User: The target is an NlpC/P60 domain-containing protein.

Target sequence: MNINDYTGLPYDFRRRNCWHHVRNVRADAGLPTPMFDVTSPTAIDSAFDDGHANPKGLTRAFHPQNFDAVLLGVKHRGRIVWHAGVYYEGMVSHCELASRQVRLDSLEDLKDTYSEIEFWR

Starting nanobody, numbered sequentially: QVQLQESGGGLVQAGGSLRLSCAASGSDFILDVMGWYRQAPGKQRELVAHSIIGLPPDYADSVKGRFTISRDNAKNTVYLQMNSLKPEDTAVYYCNAALVGPGDPYDEYWGQGTQVTVSS

Here is the predicted structure of the unmutated complex.
Amino acid sequence: MNINDYTGLPYDFRRRNCWHHVRNVRADAGLPTPMFDVTSPTAIDSAFDDGHANPKGLTRAFHPQNFDAVLLGVKHRGRIVWHAGVYYEGMVSHCELASRQVRLDSLEDLKDTYSEIEFWR
Amino acid sequence: QVQLQESGGGLVQAGGSLRLSCAASGSDFILDVMGWYRQAPGKQRELVAHSIIGLPPDYADSVKGRFTISRDNAKNTVYLQMNSLKPEDTAVYYCNAALVGPGDPYDEYWGQGTQVTVSS
Repeated sequence: MNINDYTGLPYDFRRRNCWHHVRNVRADAGLPTPMFDVTSPTAIDSAFDDGHANPKGLTRAFHPQNFDAVLLGVKHRGRIVWHAGVYYEGMVSHCELASRQVRLDSLEDLKDTYSEIEFWR
Repeated sequence: QVQLQESGGGLVQAGGSLRLSCAASGSDFILDVMGWYRQAPGKQRELVAHSIIGLPPDYADSVKGRFTISRDNAKNTVYLQMNSLKPEDTAVYYCNAALVGPGDPYDEYWGQGTQVTVSS
């Protein structure tokens, strides 16, 4: 699989949000990933909060491996707002609303924006 | 600070039409994400339509071809034209708007809701 094949795919709230992208990439790699119900634009963040301490079907890892789910947290108004992507060889493939597309960014560069980083497999 | 006000709901016979409006006030910025959700009694709130600047409109499958979302960015206002209404469209319709953070939406705003009732 070539992780670059996803780059530039358009954001779509119901079909390619950040978590849907994680699920698509991991499914192409043969890895199961839980689905969360989405009932508002920020419901993806709320689903991560509900599953963060114990995400169904995933186990917390402290060192990244290719195809780990990566949770990226930014502090906002006294809480952590979570975004998600897929780890691959020091990079994170992630579909973000802010850029309207899938990006492939280095994990180190993402630390300039996100203060919390977690790996789940 | 951002406030959303819906209007245009009411009682209509099946096959009829309604146009919902939602005006945002209290923001000097154009809101990237505006849309409509609905909730029928005893059911989970569901997305009806989203307008995201720079992307095509997004619709729930149940309303495609019947409902049309549009917006007037100068007024921070979003509209939902609802045609060929069915009794199963009966719900409270909520306007929603969101501010987008570094990756995803991180603040959201909801209107008070407007009742749409479709009689057979």

Expert: The structures and the effects on binding are all computational predictions, not experimental measurements.

User: What happens with I to L at position 52 and Y to Q at position 106?

Expert: This mutant ranks far worse than the parent sequence. In the parent, I52 in CDR2 rests against target L97, while Y106 in CDR3 lies against target H76 and V81 and hydrogen-bonds to R79 through its backbone. The mutant cannot be placed reliably, and the pairing hides which change is responsible.

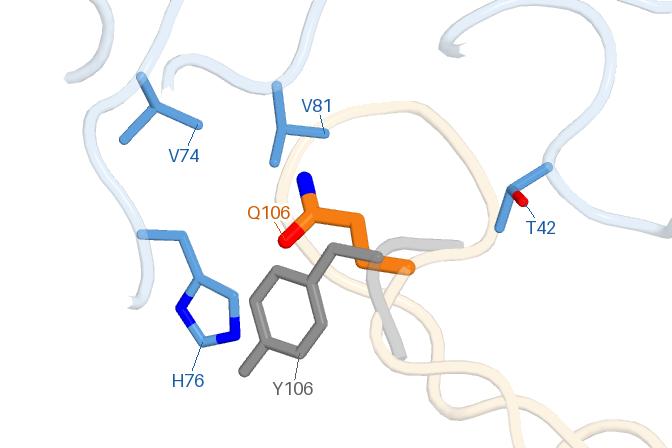
Y to Q at position 106 near target T42, V74, H76 and V81, with the old side chain gray, the new one orange and target residues blue. The close-ups each come from a single predicted structure, whose polar contacts are dashed; the text goes by what most predictions agree on, which may be fewer bonds.

User: And D to S at position 107?

Expert: It ranks lower. D107 in CDR3 hydrogen-bonds to target H76 and forms a salt bridge with R77. The mutant's placement is uncertain, but uncharged serine could not keep that bridge.

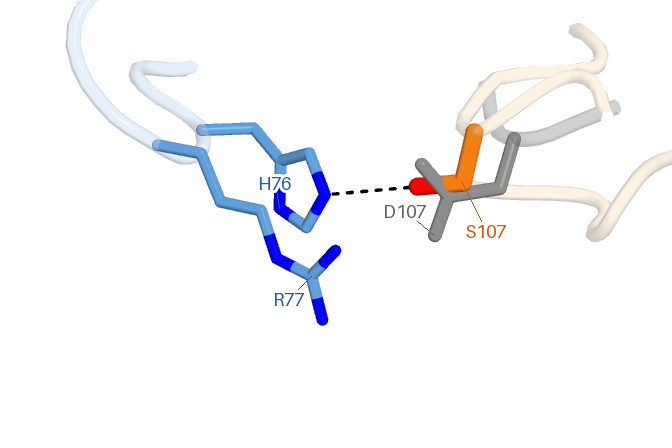
D to S at position 107, with target H76 and R77.

User: How about D to E at position 104?

Expert: A weaker binder is expected. D104 in CDR3 touches target C18 and hydrogen-bonds to H83. Glutamate bonds instead to target Y11 and the C18 backbone, while binder G103 loses its bonds to A98 and Y114. The charge is unchanged, so the extra length probably unsettles the loop.

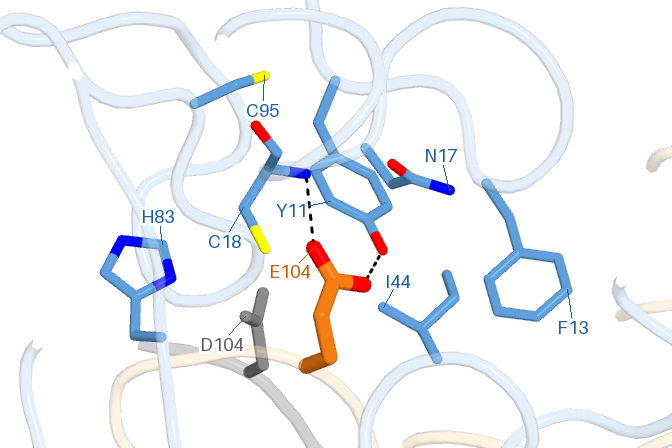
D to E at position 104, with target Y11, C18, I44 and H83.

User: What about D to N at position 32 with I to N at position 53?

Expert: The pair ranks worse. D32 in CDR1 forms a salt bridge with target R100, and the backbone of I53 in CDR2 hydrogen-bonds to the same arginine. N32 has no stable contact and N53 only grazes R100. Loosening that hold is a plausible cause, though the two effects cannot be separated.

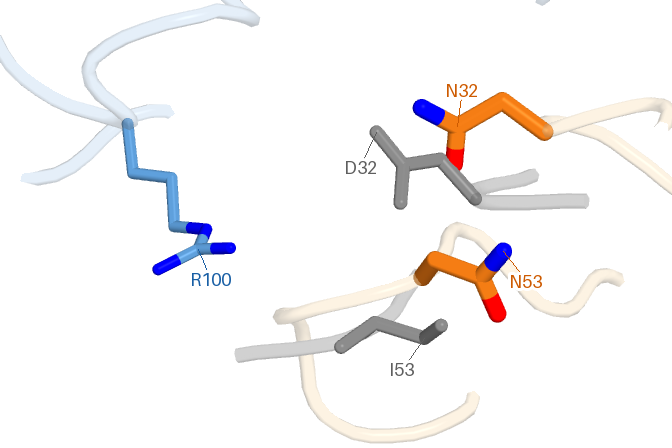
D to N at position 32 and I to N at position 53, with target R100.

User: And I to L at position 52 alone?

Expert: This ranks far lower, so the change is damaging even with Y106 intact. No dependable pose emerges. Leucine is similarly hydrophobic but branches farther from the backbone, suggesting that shape matters beside target L97.

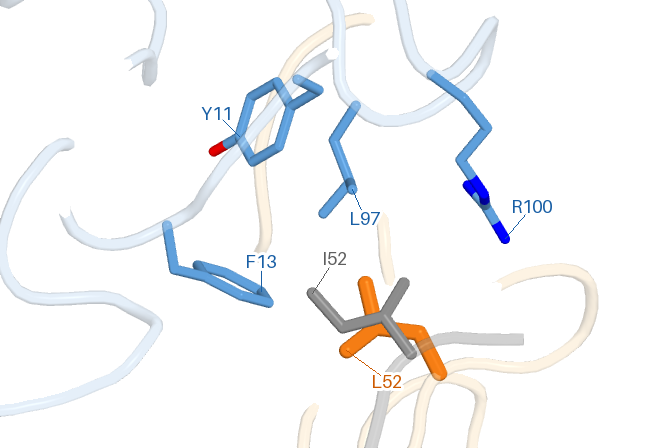
I to L at position 52, with target Y11, F13, L97 and R100.

User: What does D to N at position 32 do alongside D to R at position 104?

Expert: That mutant is expected to be a much weaker binder. Its pose is unresolved. It removes the charge facing target R100 and puts a long, positive side chain where a short acid met target H83. Either could contribute.

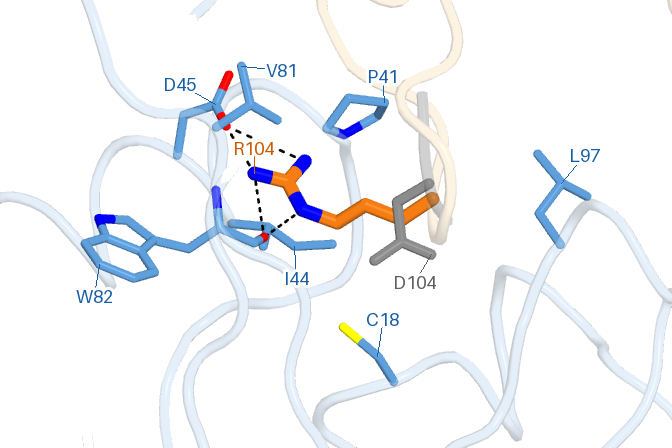
D to R at position 104, with target C18, I44, D45, W82 and L97.

User: How does V to I at position 100 fare?

Expert: It ranks worse. The binder's V100, in CDR3, nestles against target L97 and A98. An extra carbon may crowd that spot, but the mutant's pose is too uncertain to tell.

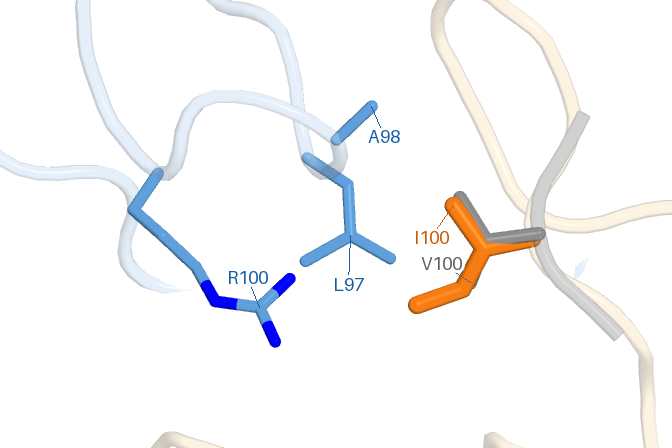
V to I at position 100, with target L97, A98 and R100.

User: And G to Y at position 101?

Expert: This ranks better and becomes the parent sequence. Glycine in CDR3 only brushes target A98, whereas the tyrosine ring lies against target V74 and H76, probably covering unused surface. Binder Y106 gains hydrogen bonds to H76 and R77, and D104 leaves C18 and bonds to the L97 backbone, although G103 loses its bond to Y114.

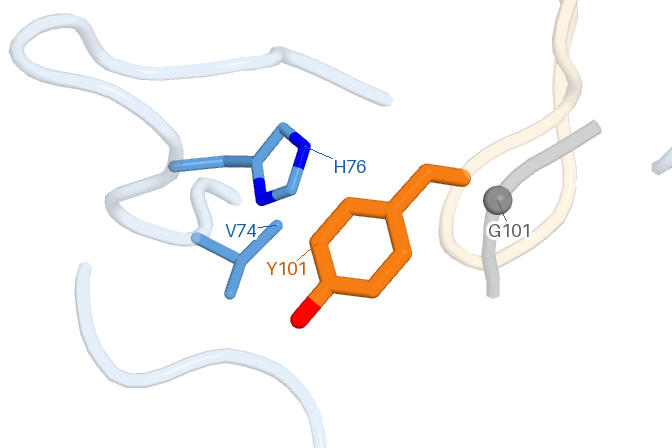
G to Y at position 101, with target V74 and H76.

User: What about I to T at position 53 with D to T at position 104?

Expert: Together they rank lower. T53 keeps the backbone bond to target R100. T104 loses aspartate's hydrogen bonds to target H83 and L97 and makes only glancing contacts. That makes position 104 the likelier cause, though it is not isolated here.

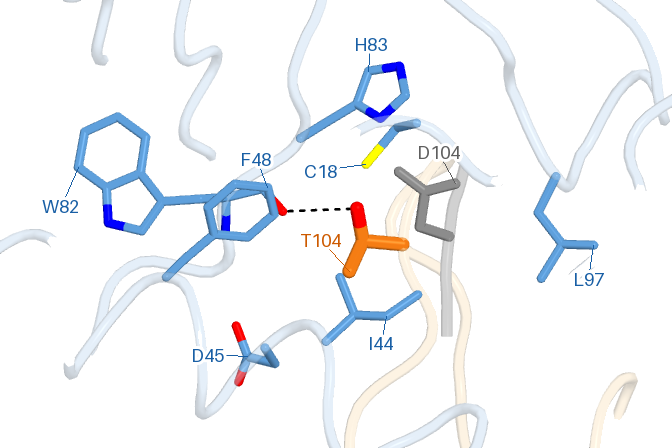
D to T at position 104, with target I44, W82, H83 and L97.

User: And I to V at position 52 with P to F at position 105?

Expert: The prediction is a weaker binder. I52 touches target Y11 and L97, while the shorter valine scarcely reaches L97. In CDR3, P105 sits against target P41 and L97, but phenylalanine meets V74 and V81, and binder Y101 loses V74. Thinner packing at 52 or competition between the rings could explain it.

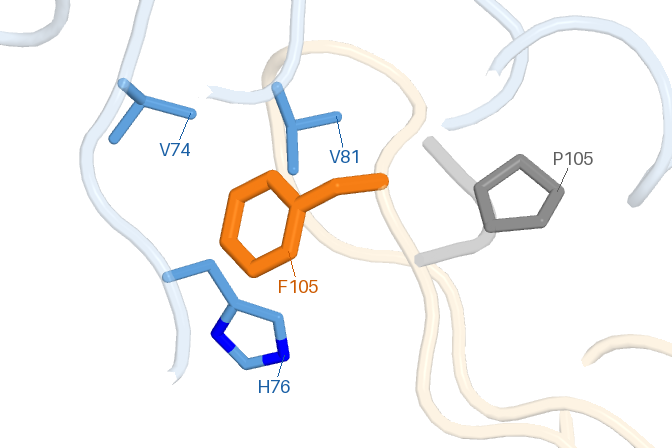
P to F at position 105, with target V74, H76 and V81 and the old binder overlaid on the new pose.

User: What comes of F to S at position 29 and A to L at position 98?

Expert: The mutant ranks higher, and both changes enter the parent sequence. Position 29 in CDR1 has no lasting target contact either way. In CDR3, alanine touches target P41, and leucine reaches T42 as well. The pose shifts, and binder V100 regains target A98. Fuller packing by leucine may help, but neither change can be credited alone.

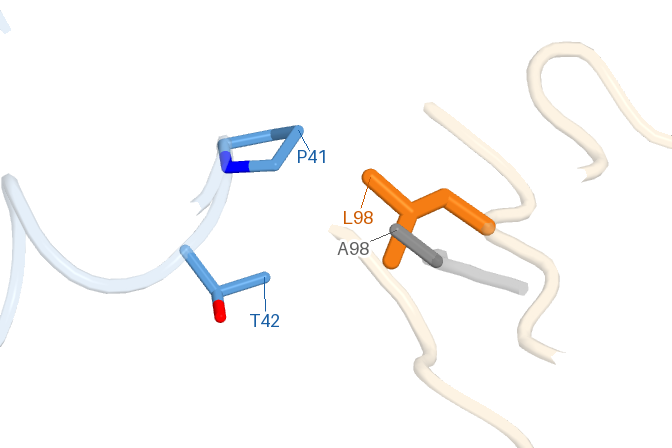
A to L at position 98, with target P41 and T42.

User: How about D to I at position 104?

Expert: It ranks far worse. In the shifted pose, D104 hydrogen-bonds to the backbone of target L97 and A98, despite the nearby negative charge of E96. Isoleucine's side chain cannot make those bonds and merely skims target V74, while binder Y101 loses H76. The results with glutamate, arginine, threonine and isoleucine are all consistent with a preference for a short acid.

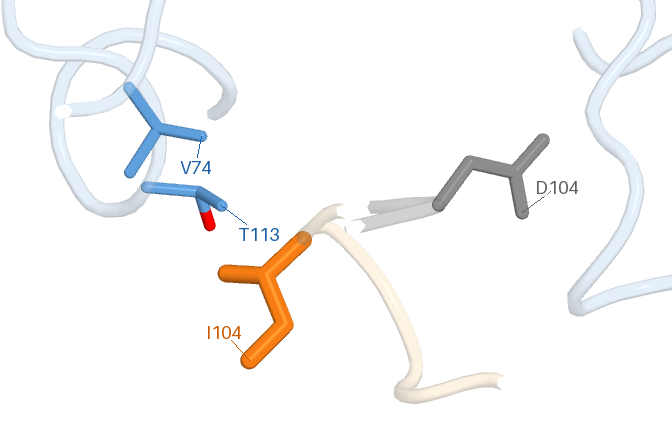
D to I at position 104, with target V74 and T113 and the old binder overlaid on the new pose.

User: And Y to S at position 106?

Expert: A much weaker binder is expected. Y106 spans target T42 and V81, with a backbone bond to H76. Serine keeps only V81, and is probably too small to bridge this surface. A bond gained between binder E108 and target T42 does not compensate.

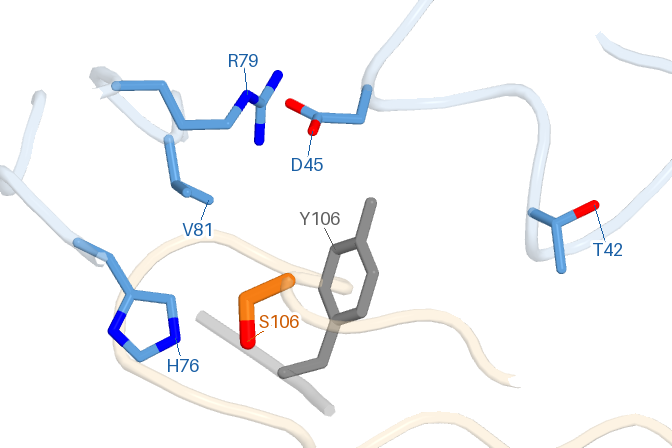
Y to S at position 106, with target T42, D45, H76, R79 and V81.

User: What about P to A at position 105?

Expert: This ranks better and is carried into the parent sequence. Proline touches target V74, H76 and V81, while alanine retains only H76, so the contacts do not explain the gain. A small, less constrained residue may let CDR3 settle more comfortably.

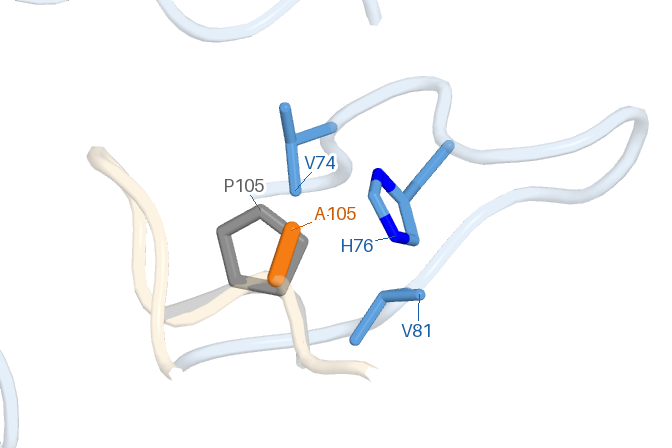
P to A at position 105, with target V74, H76 and V81.

User: And D to N at position 32 with Y to H at position 106?

Expert: That combination ranks lower. N32 gives up the salt bridge to target R100. Y106 touches target T42 and V81 and hydrogen-bonds to D45, R79 and H76, but histidine keeps only the D45 bond. The smaller ring may lack reach, though either change could account for the drop.

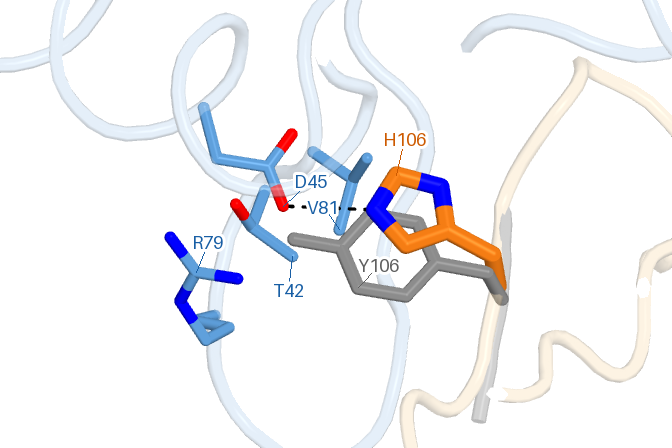
Y to H at position 106, with target T42, D45, R79 and V81.

User: Which design is best overall?

Expert: The best carries F to S at position 29, A to L at position 98, G to Y at position 101 and P to A at position 105. It ranks far better than the start, with a confidently modeled interface.

Final sequence: QVQLQESGGGLVQAGGSLRLSCAASGSDSILDVMGWYRQAPGKQRELVAHSIIGLPPDYADSVKGRFTISRDNAKNTVYLQMNSLKPEDTAVYYCNALLVYPGDAYDEYWGQGTQVTVSS

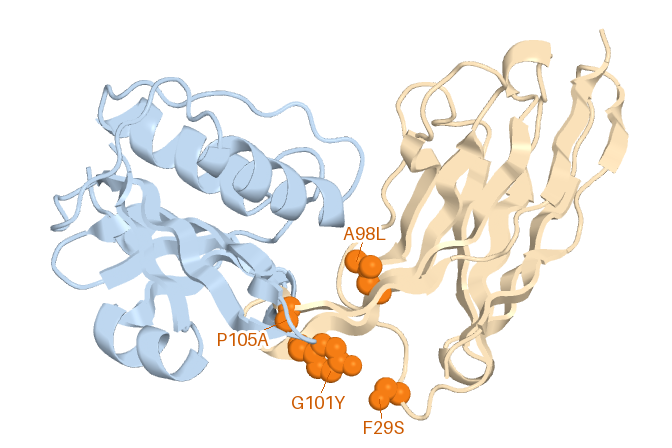
The final complex, target pale blue and binder pale orange, with side chains that differ from the start as orange spheres.

User: What does this target want from a binder?

Expert: The predictions favor a CDR3 with aspartate at 104 bonding to the target's L97 and A98 backbone, tyrosine at 106 spanning T42, D45, R79 and V81, and aspartate at 107 pairing with R77. They also favor an aromatic ring at 101 and a small residue at 105, both beside target H76. Leucine at 98 suits target P41 and T42, though it only appears together with serine at 29.

Around target L97, the preferred hydrophobic shapes are isoleucine at 52 and valine at 100. An acid at 32 appears useful against target R100, but is never changed alone.

The predictions argue against lengthening D104 or removing its charge, shrinking Y106, neutralizing D107, and assuming that similar hydrophobic residues are interchangeable at 52 or 100.